Target, a D,D-heptose 1,7-bisphosphate phosphatase from Chloroflexota: MGAIFLDRDGVINENRTDHVKSWEEFVFLPGALTALRWLNLAGFRIFIVTNQAVIGRNIVSVQTVEEIHGRMLVQIARQGGQIHDIRYCPHASDANCDCRKPRPGMLRDLAQRWGVNLSRSYMIGDAWTDIAAGRAAGTHSILVRTGRGAQHATLPETQQHPPDYVANDLMGAVAWLLHQEQRTLVQPEDAQPLLVRQVGLAPSYSVGM

Starting design, a helical minibinder of 66 residues: MLTLEEKIILLIEHIFIELGLPVEETEEKRKEIKKEVLEKASNYEEALKILKEIKKELKKEVEKRR

The two are predicted to dock like this:
């Protein structure tokens, strides 16, 4: 059974160039909580995979990151979402770890732990490193234009190995994904399967090239 | 648990995907359609009726450009 893997910064919450260092600096993006609820209502397991080099750089403690995540999870739950598990990479960017995106270690660890079929899964992120991590793990991928995504959509790394879809934000990504997976939460007026149109005809991404 | 507005958002998105209309280039149009439907409909059944007519109009526009 496939799952949804999400980056945190620039997807769920506003990306900060000076990093999210406290709960006060954690601000949900418009529509993010709604999108998480839609995924839960559709029966998806949702995982977060996030690079948190601030820990290895001694900018923010592990305790602080986990406190931020605890408060984030409370707000997600209050709005009807459900995060099944979180993985974060605490290493500085110059560490030779297996978990920091674009390496697939966090996705593979979650898949092994929870019995996730990665080939049926989606990685949603705002950076080329998210797309690369998903590709290396064998997932489908969606780039959102929030956070760094509009800029990253034009990078050579992205254009050589494009995501399956480019959405304006997480709500757009989830709505597209629900259609692709035939997990409609509403009855479209033409309720015919779109398999021919969605599988064979729609481009896998619409990067604003 | 979906609100009426959320149901309308999803219905509009699915209509545009089905018709092959690009999501990125149509965001403002989809917001206009959402506003129109919310102004005219007070429940899901009324929203579906309005969106069925809007879909027919959009389909004619797509076919005219082919």

The site on the target combines helical residues, including Trp38, Met171, Ala175, Trp176 and His179, with loops carrying Arg145, Asn168 and the stretch from Thr184 to Glu189. All structures and binding changes here come from computation, not from experiments. The starting design has no reliable modelled pose on the target, and it serves as the first running best.

## Variant 1: L10A

L10A, in the binder's first helix, is predicted to diminish binding. Alanine removes most of a hydrophobic side chain, but neither design can be placed reliably, so contacts cannot explain the loss.

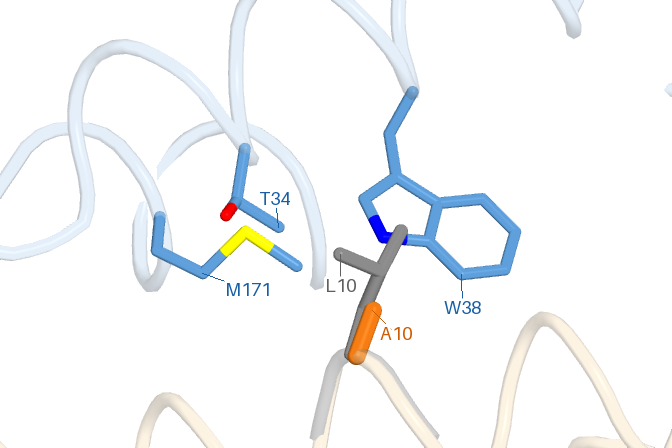
L10A with the old binder overlaid on the new pose, showing the old side chain in gray, the new in orange, and target Thr34, Trp38 and Met171 in blue. Dashes in these pictures mark polar contacts in a single prediction; the text follows the consensus of the predictions, so the two can differ.

## Variant 2: V23P

V23P, in the second helix, is predicted to boost binding greatly and becomes the running best. The binder now has a defined pose, with the backbone of Pro23 hydrogen-bonded to target Asn168. Proline restricts backbone rotation, which may hold this segment in a shape suited to that bond.

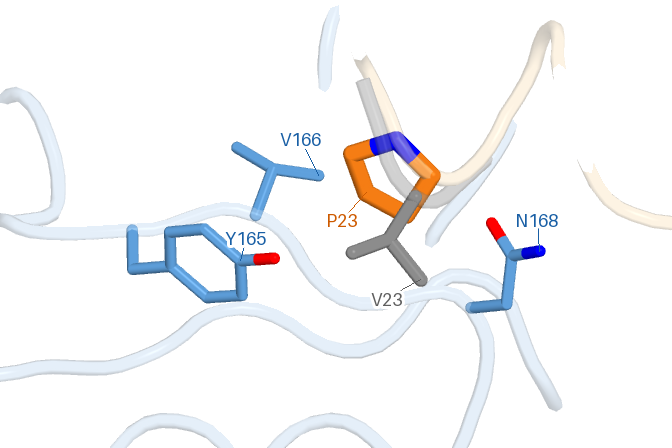
V23P with target Tyr165, Val166 and Asn168, the old binder overlaid on the new pose.

## Variant 3: K55R

K55R leaves predicted binding about the same and is not kept. This third-helix position stays positively charged, and neither side chain makes lasting contact with the target.

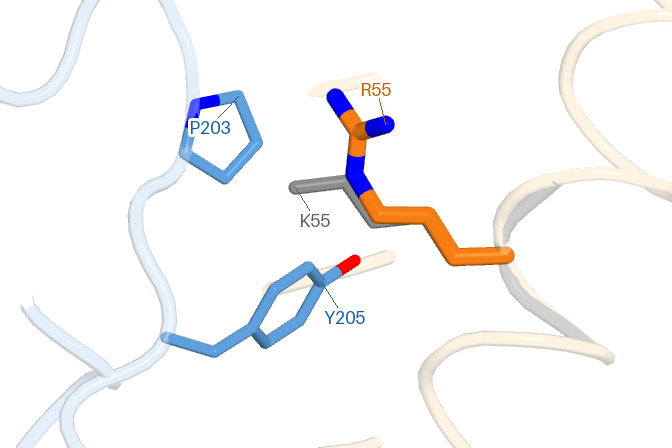
K55R with target Pro203 and Tyr205, the old binder overlaid on the new pose.

## Variant 4: P23W

With P23W, the design is expected to be a much weaker binder. Pro23 bonded to target Asn168 through its backbone, whereas tryptophan leaves the whole pose uncertain. Lost rigidity or added bulk could be responsible, and proline stays.

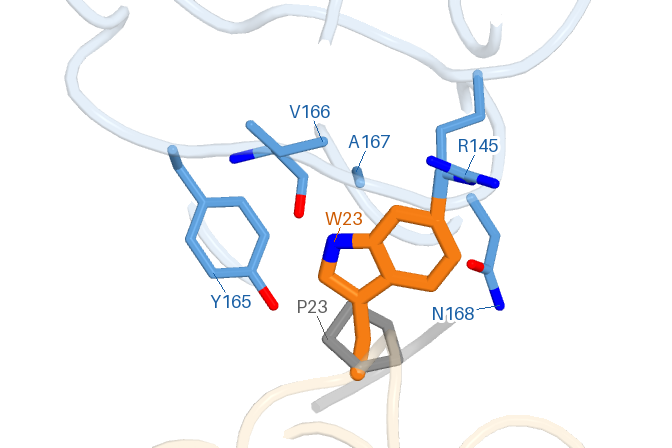
P23W with target Arg145 and Tyr165 through Asn168.

## Variant 5: L11I

L11I, in the first helix, has no clear effect on predicted binding, so Leu11 remains. Both hydrophobic side chains rest against target Val186, a contact that appears to tolerate different branching.

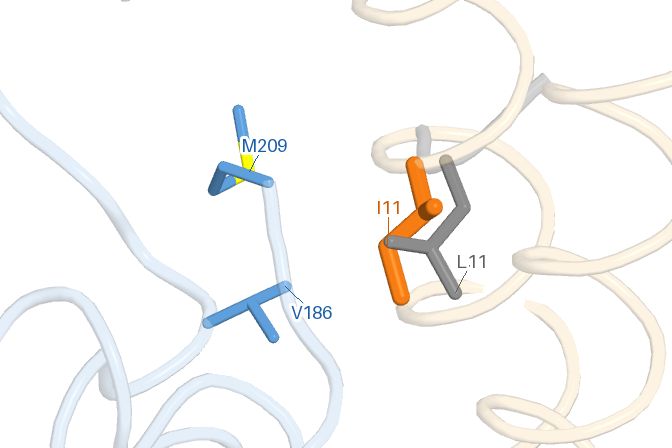
L11I with target Val186 and Met209.

## Variant 6: I17F

I17F is predicted to diminish binding and is dropped. Ile17, in the first helix, lies against target Trp176 and His179. Phenylalanine also reaches Ala175, but the binder shifts and its Glu24 loses a backbone hydrogen bond to target Asn168. Accommodating the ring may cost more than the added contact returns.

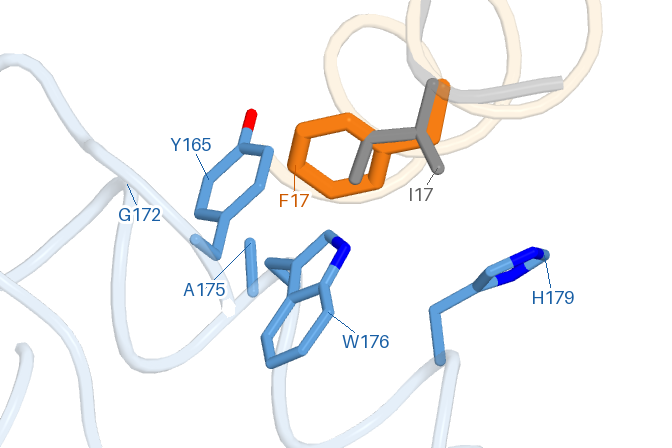
I17F with target Ala175, Trp176 and His179.

## Variant 7: I9V

Predicted binding is essentially unchanged by I9V, and Ile9 stays. This first-helix isoleucine sits against target Trp38 and Met171, which the shorter valine only grazes. Close packing here seems to contribute little.

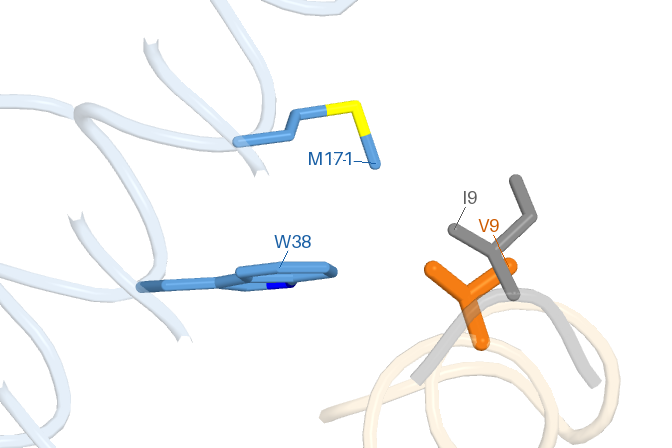
I9V with target Trp38 and Met171.

## Variant 8: E24L

The E24L variant is expected to be a weaker binder and is set aside. Glu24, in the second helix, lies against target Arg145 and bonds through its backbone to Asn168. With leucine, the binder adopts a different pose in which this position meets target Leu41. A negative charge beside the arginine probably helps orient the binder.

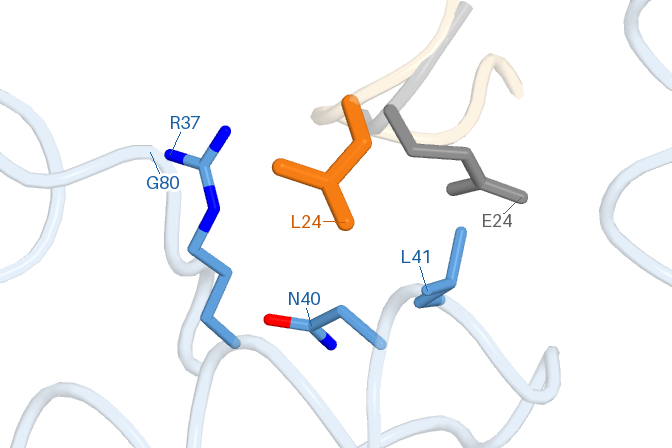
E24L with target Arg37, Asn40 and Leu41, the old binder overlaid on the new pose.

## Variant 9: L48K

L48K is predicted to boost binding and joins V23P in the running best. Leu48, in the third helix, only brushes target Glu189, and lysine makes no consistent contact in this variant. The contacts do not explain the gain, though attraction between opposite charges is plausible.

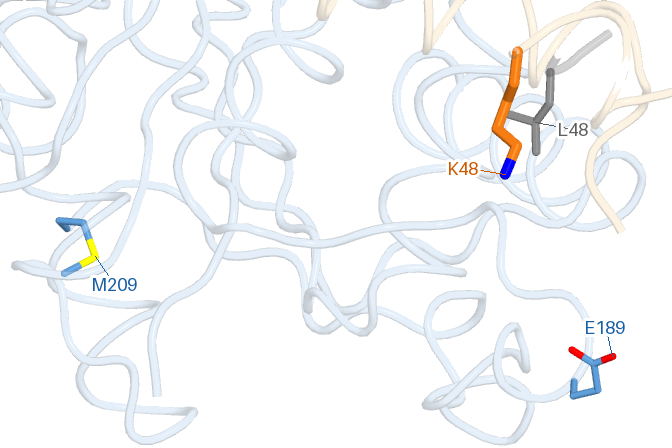
L48K with target Glu189 and Met209.

## Variant 10: L10T

L10T is predicted to diminish binding sharply, so Leu10 stays. In the running best, leucine nestles against target Trp38, Ala175 and Leu185, while the smaller, more polar threonine yields no dependable pose. Together with L10A, this suggests that the patch needs a sizeable hydrophobic partner.

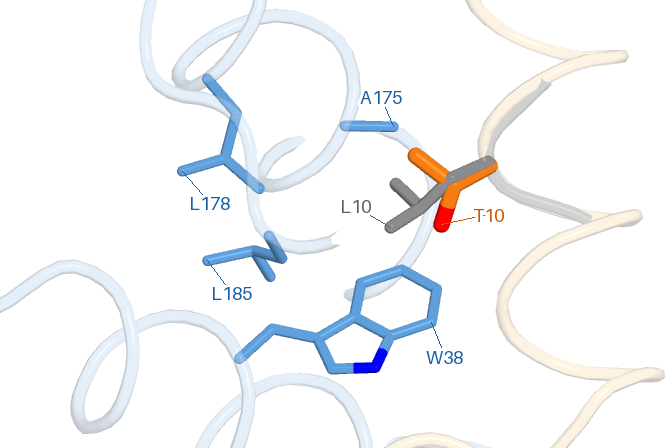
L10T overlaid on the earlier design's pose, with target Trp38, Ala175 and Leu185.

## Variant 11: H14F

With H14F, the design is expected to be a stronger binder, and it becomes the running best. His14, in the first helix, contacts target Ala175 and His179 and hydrogen-bonds to the Ala175 backbone. Phenylalanine gives up that bond but keeps both neighbours and adds target Thr184 and Val186. These partly hydrophobic surroundings may prefer a nonpolar side chain.

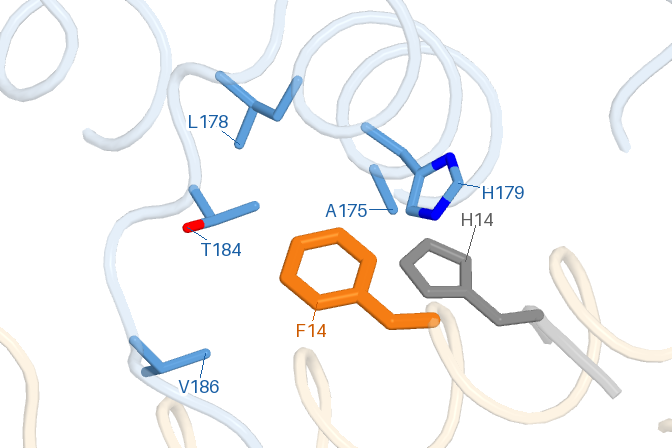
H14F with target Ala175, His179, Thr184 and Val186.

## Variant 12: F14V

F14V makes little difference to predicted binding, and Phe14 is retained. Of the target residues that the ring contacts, valine only skims His179. The advantage over histidine may therefore owe more to nonpolar character than to the ring's reach.

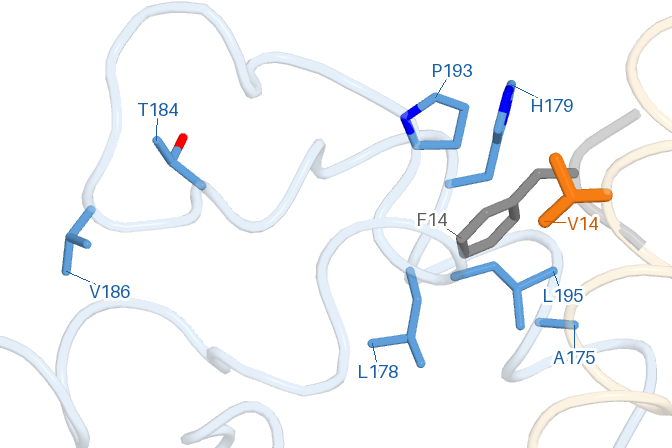
F14V with target Ala175, His179, Thr184 and Val186.

## Variant 13: L11W

The L11W variant is expected to bind about as well as the running best and is not adopted. Leu11 now touches target Val186 and Pro188, but tryptophan keeps only Val186. The pose shifts, separating binder Phe14 from target Thr184 and binder Tyr44 from target Val186. These losses carry no evident penalty, which the contacts leave unexplained.

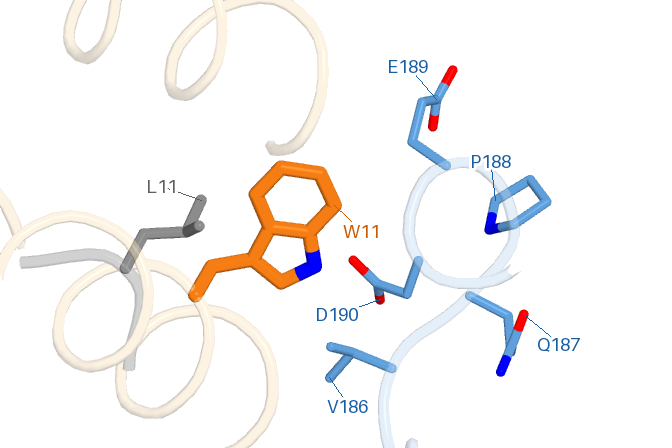
L11W with target Val186 through Asp190.

## Variant 14: R30P

R30P is predicted to diminish binding severely and is discarded. Arg30 makes only glancing contact with target Asn168, yet the proline variant cannot be placed with confidence. Proline lacks the amide hydrogen needed inside a helix, so it probably disrupts the second helix.

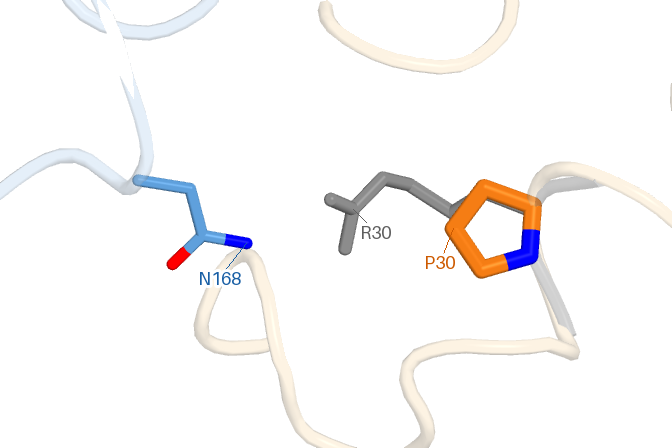
R30P overlaid on the earlier design's pose, with target Asn168.

## Variant 15: K7Q

K7Q, in the first helix, is predicted to boost binding and is carried forward. Both side chains lie against target Val186, while binder Glu27 loses a hydrogen bond to target Asn168. The contacts offer no clear explanation, although a neutral side chain may sit more comfortably beside valine.

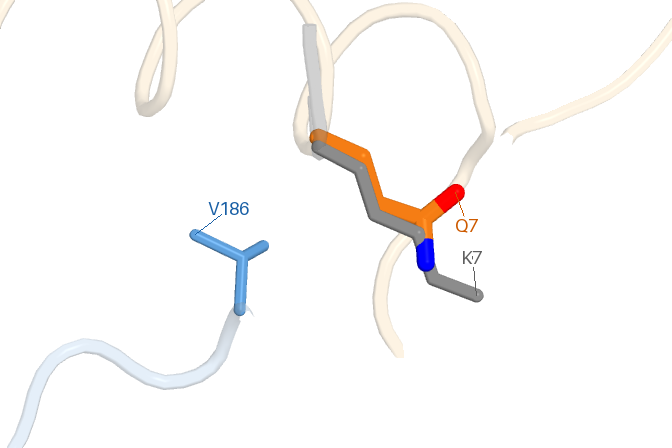
K7Q with target Val186.

## Variant 16: P23Y

The P23Y variant is expected to be a far weaker binder, so Pro23 remains. Tyrosine lies against target Ala167, Asn168 and Gly172, but the backbone bonds from binder positions 23 and 24 to Asn168 disappear. Binder Phe14 also leaves target Val186, and binder Tyr44 loses its hydrogen bond to the backbone of target Gln187. Valine, tryptophan and tyrosine all trail proline, suggesting that backbone shape matters most here.

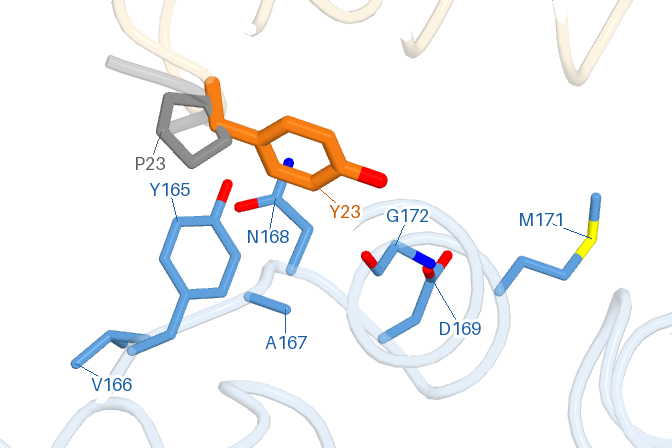
P23Y with target Ala167, Asn168 and Gly172.

## The overall best design

The best design carries K7Q+H14F+V23P+L48K. It has a confidently modelled interface and is expected to be a much stronger binder than the starting design.

Final sequence: MLTLEEQIILLIEFIFIELGLPPEETEEKRKEIKKEVLEKASNYEEAKKILKEIKKELKKEVEKRR

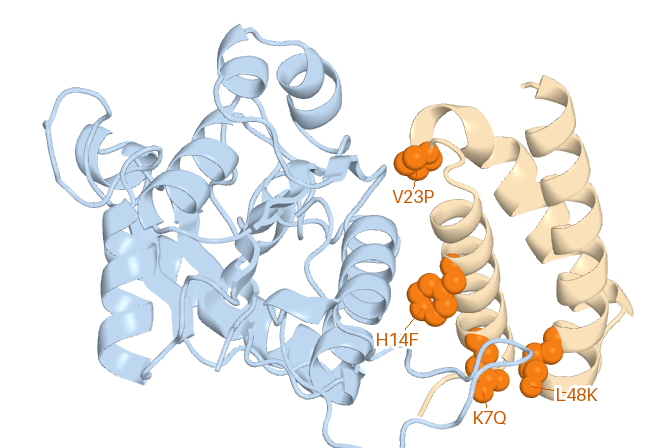
The final complex, with the target pale blue, the binder pale orange and the side chains that differ from the start as orange spheres.

## What this target wants

The predictions favor a hydrophobic face on the binder's first helix. Leu10 is central, covering target Trp38, Ala175, Leu185 and Val186. Position 14 does well with nonpolar phenylalanine or valine, and position 17 prefers isoleucine to phenylalanine against target Trp176 and His179. Positions 9 and 11 tolerate the hydrophobic swaps tried, and position 7 prefers glutamine to lysine.

On the second helix, they favor Pro23 and Glu24, whose backbones bond to target Asn168 while the glutamate forms a salt bridge with target Arg145. On the third, they favor Lys48, which contacts target Glu189 in the final model. That model also pairs binder Glu6 with target Arg37 and binder Tyr44 with the target's Gln187 backbone, though neither binder position was mutated.

The changes to avoid, by these predictions, are small or polar residues at position 10, aromatic rings at 17 or 23, a hydrophobic replacement for Glu24, and proline at 30.